The target was the ribosomal processing cysteine protease Prp from Entomospira.

Target sequence: MITVSITNHKGFIQQLTISGHSVYKSSNESLSVVCLAVSLLSRTTTRFLQKVDKIHDIHIDDGFLQWQVRTLEYDPVVKTSLDMLLLGLQDLVSEWPNELVIQTHEE

Starting minibinder sequence: NDEDVFEELLEELPEAYKKFKKGIKKGDAELVAESWFEAMLFIADRYGLADEFRKAVKDFDDKEIVKIFEKAEKKFDKKKKSSQ

This is the structural model for those sequences.
């Protein structure tokens, strides 16, 4: 099971954590569509936000991805990118509810 | 204006997102990837960051993902030329 954990602060996403399966290392074996899709969506969003300097504290290990959003204020690039990421992940949960869960925490 | 940008995205993204959902239901990983890249290019371009997104994806160590991105990139570039 893949777990996506979202930490919000004042209504804005401040931290993303994905765990339970290797997110950044493709195997030489076939992966399920949900595993490939989660890896694709999360890796592309992470690389983009990193390229435009919107995230920091990026931790990548086998089956683990975590980062923080740099700003504590509204940023439309961050908001739109993460809304799109969550929309895609929510559709994956709907199709494979036993493979993926999204959890939201408030701080 | 931020609300206006998001509303425009919702109006112009439906076709790309429709393909994304179709790819999920069919188990078609290539369609999922291609349609996701089209959507992200559109978002990044709306903020003037399309080139940054292109660079971020082309640094992938997976050649098959980069090939799919290049396919989506060609469609995006062609559509942009046609609308100008």
């Amino acid at each position: 099971m893949i777990t996506v954990s979202i930490t919000n602060h004042k209504g804005f996403i401040q931290q993303l954590t994905i765990s339970g399966h290797s997110v950044y290392k493709s195997s030489n074996e076939s992966l399920s569509v949900v595993c490939l899709a989660v890896s694709l969506l999360s890796r592309t969003t992470t690389r983009f936000l990193q390229k435009v300097d919107k995230i920091h504290d990026i931790h990548i290990d086998d089956g683990f991805l975590q980062w923080q959003v740099r700003t504590l204020e509204y940023d439309p690039v961050v908001k739109t990118s993460l809304d799109m990421l969550l929309l895609g992940l929510q559709d994956l949960v709907s199709e494979w509810p036993n493979e993926l869960v999204i959890q939201t925490h408030e701080e | 204006n931020d609300e206006d940008v998001f509303e425009e995205l919702l109006e112009e993204l439906p076709e790309a997102y429709k393909k994304f959902k179709k790819g999920i239901k069919k188990g078609d990983a290539e369609l999922v990837a291609e349609s996701w890249f089209e959507a992200m290019l559109f978002i990044a371009d709306r903020y003037g960051l399309a080139d940054e997104f292109r660079k971020a994806v082309k640094d992938f160590d997976d050649k098959e993902i980069v090939k799919i991105f290049e396919k989506a990139e060609k469609k995006f570039d062609k559509k942009k030329k046609s609308s100008q």

All structures and shifts in binding described here were computed, not measured.

## Candidate 1

The binder's phenylalanine 20 was changed to tyrosine, alanine 29 to leucine and tryptophan 36 to phenylalanine. On the target, Phe20 had touched Leu41 and Gly88, Ala29 had grazed Leu36, and Trp36 had met Leu40, Leu41 and Met84 while hydrogen-bonding to Thr44.

The set was predicted to boost binding and became the parent. Tyr20 added a hydrogen bond to the target's Gly88 backbone, Leu29 covered Leu36 and Ala37, and Phe36 settled among Leu41, Thr44, Met84 and Leu85. Fuller nonpolar packing and the new bond may both have helped.

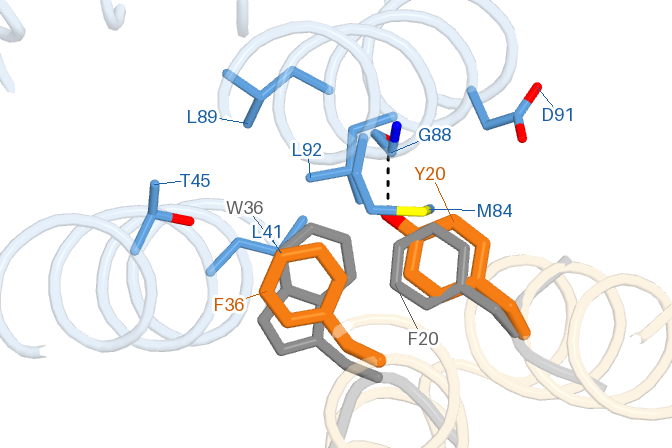
Tryptophan 36 to phenylalanine and phenylalanine 20 to tyrosine, old side chains gray and new orange, with target residues including Leu41, Met84 and Gly88 in blue. Here and below, any dashes link polar atoms that lie close in one sampled model; the text counts only contacts that most of the models share.

## Candidate 2

In binder helix 2, tyrosine 17 went to lysine, tyrosine 20 to asparagine and lysine 21 to methionine. Tyr17 had touched the target's Leu87 and hydrogen-bonded to Asp91, Tyr20 had met Leu41, Gly88 and Asp91, and Lys21 had brushed Asp91.

The modelled interaction got weaker. Lys17 found no lasting contact, while Asn20 and Met21 only skimmed target Asp91. Losing both rings probably left the neighboring nonpolar surface uncovered.

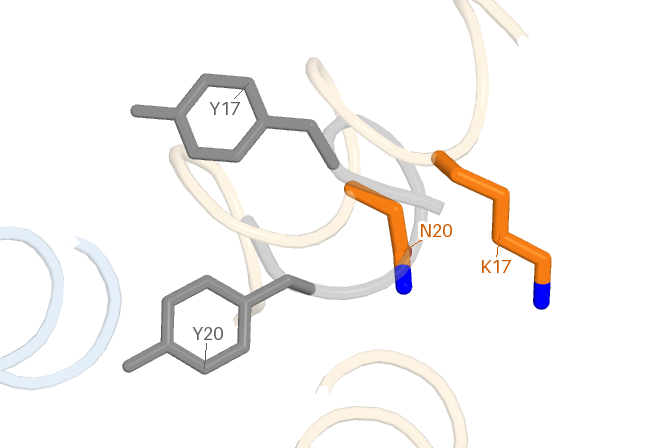
Tyrosine 20 to asparagine and tyrosine 17 to lysine, with the old binder overlaid on the new pose and no target residue near enough to draw.

## Candidate 3

The binder changes were alanine 44 to lysine, phenylalanine 53 to alanine and aspartate 59 to lysine. Ala44 and Phe53 had rested on target Phe48, Phe53 also on Thr44. Asp59 had formed a salt bridge with target Lys51 and a backbone hydrogen bond with Arg47.

This was computed to be strongly unfavorable. No reliable complex emerged, so contacts could not explain it. Disrupted packing around target Phe48 and added positive charge near Lys51 were both plausible causes.

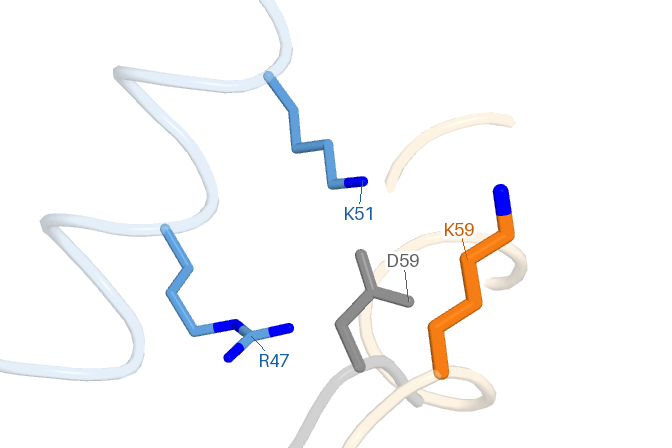
Aspartate 59 to lysine, with target Arg47 and Lys51.

## Candidate 4

This candidate took the binder's tyrosine 20 to glycine, phenylalanine 36 to valine and isoleucine 65 to phenylalanine. Tyr20 had covered target Leu41, Gly88 and Asp91, Phe36 had met Leu41, Thr44, Met84 and Leu85, and Ile65 had hardly reached Leu40.

The changes were expected to reduce affinity. Gly20 made no stable contact, and Val36 fell short of target Met84 and Leu85. Phe65 spread over target Ser39, Leu40 and Arg43, apparently too little to offset two lost rings.

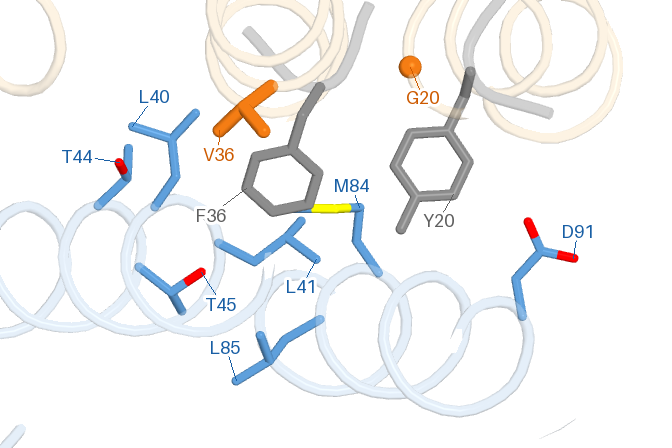
Phenylalanine 36 to valine and tyrosine 20 to glycine, with target Leu41, Met84, Leu85 and Asp91.

## Candidate 5

Binder phenylalanine 6 was changed to leucine, tyrosine 17 to phenylalanine and aspartate 59 to glycine. Phe6 had lain against target Asp83, Met84 and Leu87, Tyr17 had touched Leu87 and hydrogen-bonded to Asp91, and Asp59 had engaged Arg47 and Lys51.

The modelled interaction got stronger, making this the parent. Leu6 only grazed the target, Phe17 rested on its Met84 and Leu87, and Gly59 kept the backbone bond to Arg47 without the salt bridge. Binder Val5, Ala56 and Ile65 gained contacts, perhaps through a small resettling, but the changed residues' own contacts did not explain the gain.

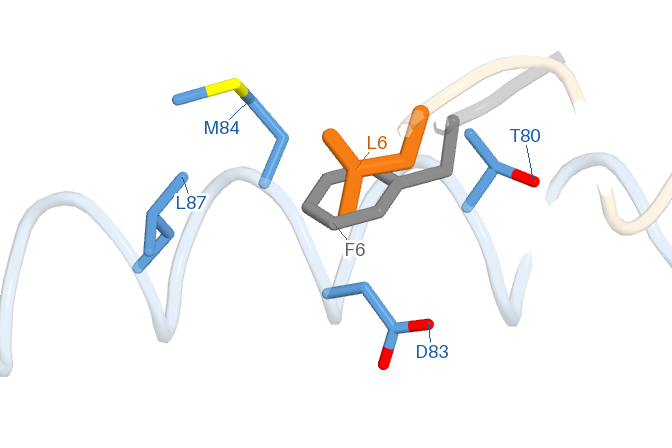
Phenylalanine 6 to leucine, with target Thr80, Asp83, Met84 and Leu87.

## Candidate 6

Next, the binder's glutamate 3 went to aspartate, leucine 6 to phenylalanine and phenylalanine 17 to arginine. Glu3 had lacked a steady partner, Leu6 had brushed target Asp83 and Met84, and Phe17 had covered Met84 and Leu87.

Predicted binding was essentially unchanged, and the parent stayed. Phe6 regained its earlier packing, Arg17 touched target Leu87 and paired with Asp91, and Asp3 paired with Lys79 but sat near Asp83. Repulsion and the cost of stripping water from charges may have cancelled the gains.

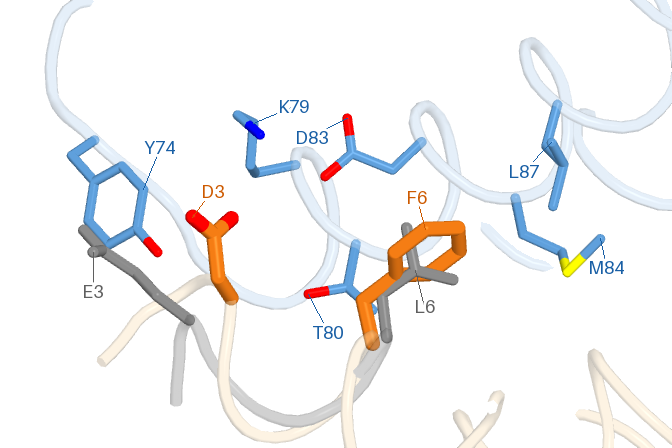
Leucine 6 to phenylalanine and glutamate 3 to aspartate, with target Lys79, Asp83, Met84 and Leu87.

## Candidate 7

Here binder valine 5 was changed to isoleucine, isoleucine 24 to valine and tyrosine 47 to phenylalanine. Val5 had touched target Thr80, and Ile24 had met Asp91, Leu92, Glu95 and Trp96. Tyr47 had covered target Pro76, Val77 and Thr80, hydrogen-bonding to the last.

The result was computed to be neutral, so the parent was kept. Contacts survived except for Val24's with target Asp91 and the hydrogen bond to Thr80, suggesting that the hydroxyl of binder Tyr47 was dispensable.

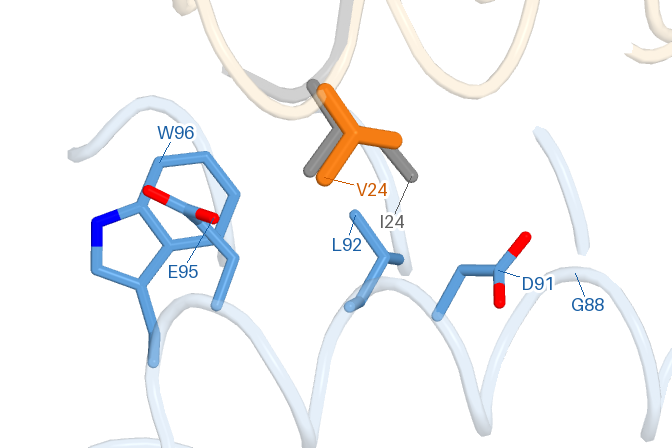
Isoleucine 24 to valine, with target Asp91, Leu92, Glu95 and Trp96.

## Candidate 8

The binder's aspartate 2 went to threonine, tyrosine 47 to valine and glutamate 52 to lysine. Asp2 had touched target Pro76, Tyr47 had spanned Pro76, Val77 and Thr80, and Glu52 had lain along Lys51 and Val52.

Together they were predicted to diminish binding sharply. The binder could not be placed reliably, leaving the cause uncertain. Valine may have been too short to replace the ring, and Lys52 may have repelled target Lys51.

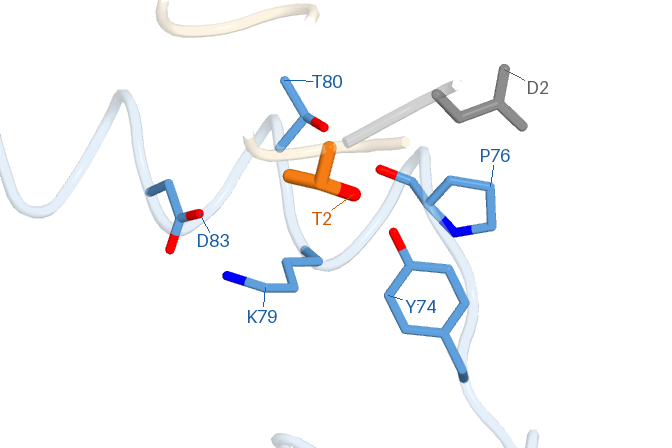
Aspartate 2 to threonine, overlaid on the parent's pose, with target Tyr74, Pro76, Lys79 and Thr80.

## Candidate 9

This candidate changed binder leucine 10 to arginine, glutamate 52 to methionine and phenylalanine 60 to arginine. Leu10 had made no lasting contact, Glu52 had touched target Lys51 and Val52, and Phe60 had covered Arg43, Thr44 and Arg47.

Expected affinity stayed about level, and nothing was carried forward. Met52 kept the same partners, Arg10 grazed target Leu87, and Arg60 leaned on Arg47, close to its charge and that of Arg43. Packing gained by binder Leu6 and Ala56 may have balanced the repulsion and other lost contacts.

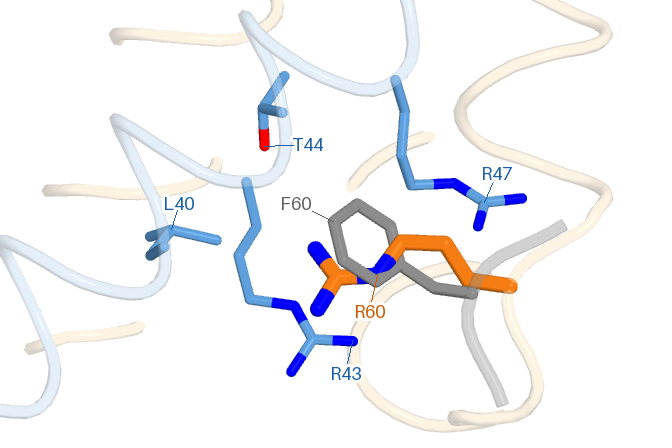
Phenylalanine 60 to arginine, with target Leu40, Arg43, Thr44 and Arg47.

## Candidate 10

In the binder, leucine 6 went to valine, glycine 27 to aspartate and leucine 49 to alanine. Leu6 had skimmed target Asp83 and Met84, Gly27 had brushed Val33, and Leu49 had nestled among Phe48, Val52 and Val77.

The modelled interaction got much weaker, with no dependable structure to inspect. Alanine possibly left a hollow in that hydrophobic cluster, though replacing the loop glycine could also have strained the binder.

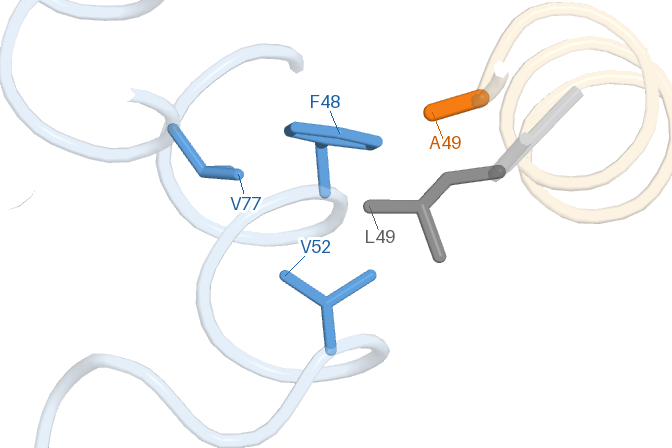
Leucine 49 to alanine, with target Phe48, Val52 and Val77.

## Candidate 11

The binder changes were leucine 10 to phenylalanine, isoleucine 24 to leucine and alanine 56 to glutamine. Leu10 had no regular target partner, Ile24 had met target Asp91, Leu92, Glu95 and Trp96, and Ala56 had sat against Arg47 with a backbone hydrogen bond.

These were expected to reduce affinity greatly, and no trustworthy arrangement was found. Crowding by glutamine at a close approach to the target was one possibility, but the other changes could not be excluded.

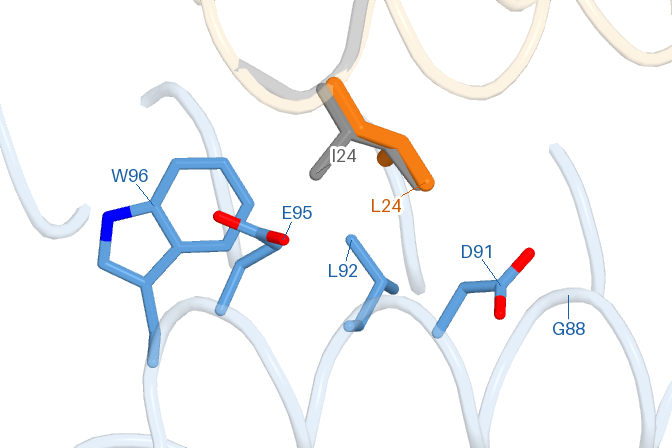
Isoleucine 24 to leucine, with target Asp91, Leu92, Glu95 and Trp96.

## Candidate 12

Binder glycine 27 was changed to asparagine, glutamate 52 to glutamine and lysine 55 to arginine. Gly27 had grazed target Val33, Glu52 had touched Lys51 and Val52, and Lys55 had just reached Lys51.

Little difference in binding was predicted, and the parent remained. Asn27 rested on target Val33, Gln52 and Arg55 kept their predecessors' contacts, and binder Lys25 gained a salt bridge to target Glu95. These additions were probably too exposed to matter much.

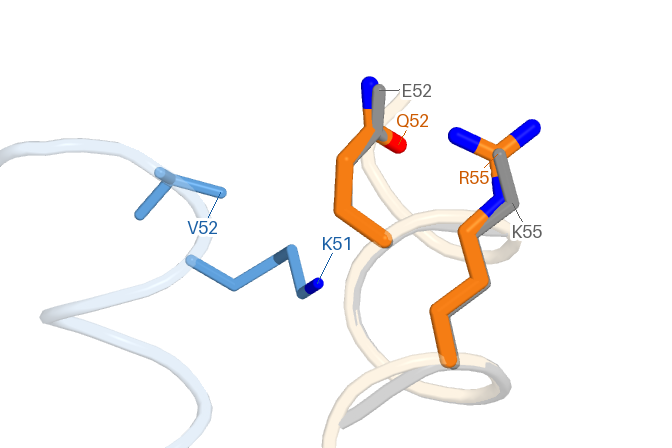
Glutamate 52 to glutamine and lysine 55 to arginine, with target Lys51 and Val52.

## Candidate 13

The binder's glycine 23 went to alanine, isoleucine 24 to valine and alanine 39 to methionine. Gly23 had made no stable contact, Ile24 had touched target Asp91, Leu92, Glu95 and Trp96, and Ala39 had met Met84.

The modelled interaction held steady, so the changes were not kept. Ala23 stayed clear of the target, Val24 again lost Asp91, and Met39 touched Met84 while binder Phe17 lost that contact. The larger side chain seemingly just redistributed the packing.

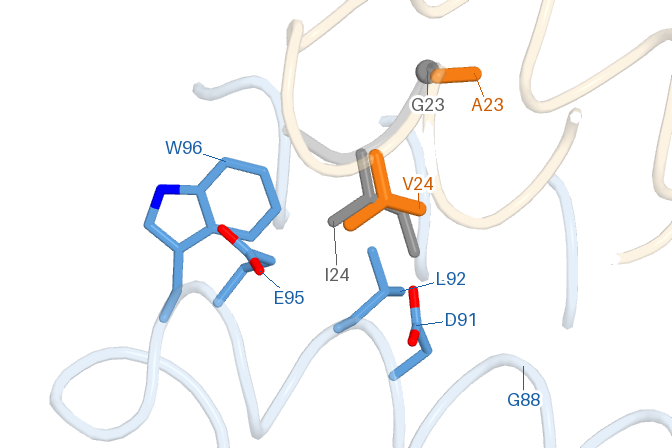
Isoleucine 24 to valine and glycine 23 to alanine, with target Asp91, Leu92, Glu95 and Trp96.

## Candidate 14

This candidate took binder phenylalanine 36 to aspartate, alanine 56 to threonine and phenylalanine 60 to leucine. Phe36 had sat among target Leu41, Thr44, Met84 and Leu85, Ala56 against Arg47, and Phe60 across Arg43, Thr44 and Arg47.

The combination was computed to be highly unfavorable and gave no credible complex. Burying a carboxylate in a largely nonpolar site was the likeliest cause, though that change was not tested alone.

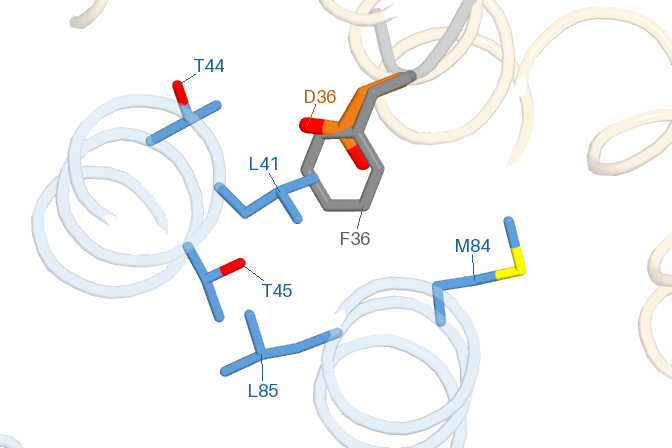
Phenylalanine 36 to aspartate, with target Leu41, Thr44, Met84 and Leu85.

## Candidate 15

Binder leucine 29 went to tyrosine, tyrosine 47 to glutamine and alanine 56 to valine. Leu29 had covered target Leu36 and Ala37, Tyr47 had engaged Pro76, Val77 and Thr80, and Ala56 had bonded to Arg47.

The set was predicted to diminish binding severely. Tyr29 traded target Ala37 for Leu40, Gln47 lost Thr80, and Val56 touched Arg47, Phe48 and Lys51 without the backbone hydrogen bond. Binder Phe36 also slipped from target Leu85. Added bulk may have shifted the helices, compounding the loss of the Tyr47 ring.

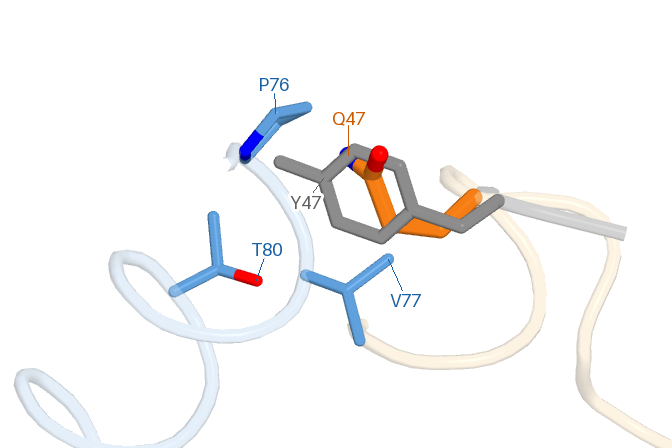
Tyrosine 47 to glutamine, with target Pro76, Val77 and Thr80.

## Candidate 16

The binder's alanine 44 was changed to phenylalanine, leucine 49 to isoleucine and glycine 59 to tyrosine. Ala44 had touched target Phe48, Leu49 had met Phe48, Val52 and Val77, and Gly59 had made a backbone hydrogen bond with Arg47.

A large reduction in affinity was expected. The binder's placement was too uncertain to give contacts, but a new ring and altered branching may have overcrowded the space around target Phe48.

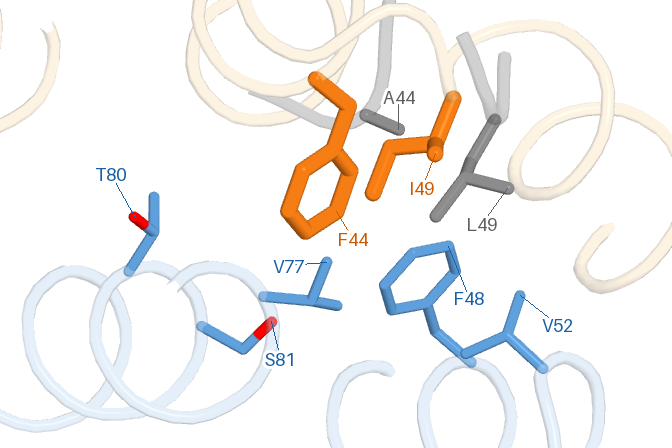
Leucine 49 to isoleucine and alanine 44 to phenylalanine, with target Phe48, Val52, Val77 and Thr80.

## What the predictions favored

Candidate 5 was the best design overall. It carried its own changes and those of candidate 1, and was predicted to bind far better than the start.

Final sequence: NDEDVLEELLEELPEAFKKYKKGIKKGDLELVAESFFEAMLFIADRYGLADEFRKAVKGFDDKEIVKIFEKAEKKFDKKKKSSQ

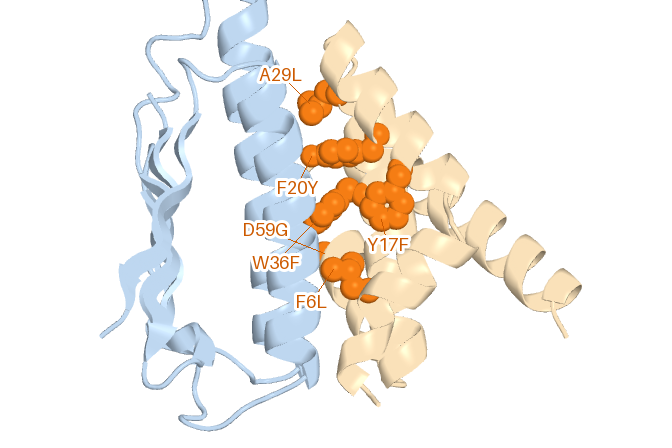
The whole final complex, target pale blue and binder pale orange, with side chains that differ from the start as orange spheres.

The predictions favored well-fitted nonpolar coverage of the target's helices. Aromatic binder residues carried much of it: Tyr20 on target Leu41 and Gly88, Phe36 among Leu41, Thr44, Met84 and Leu85, and Tyr47 or Phe47 over Pro76, Val77 and Thr80. Around target Phe48, the preferred binder set was a small Ala44, an aliphatic Leu49 and an aromatic Phe53. Isoleucine or valine suited binder position 24, beside target Leu92 and Trp96, and alanine suited position 56, against Arg47.

Binder positions 6, 17, 52 and 60 accepted some variety, and candidates with extra salt bridges brought no net predicted gain. Because changes always came in groups, each positional preference remained an inference. The predictions argued against removing the rings at binder positions 20, 36, 47 and 53, shrinking Leu49, enlarging Ala44 or Ala56, and putting charge into the nonpolar center of the interface.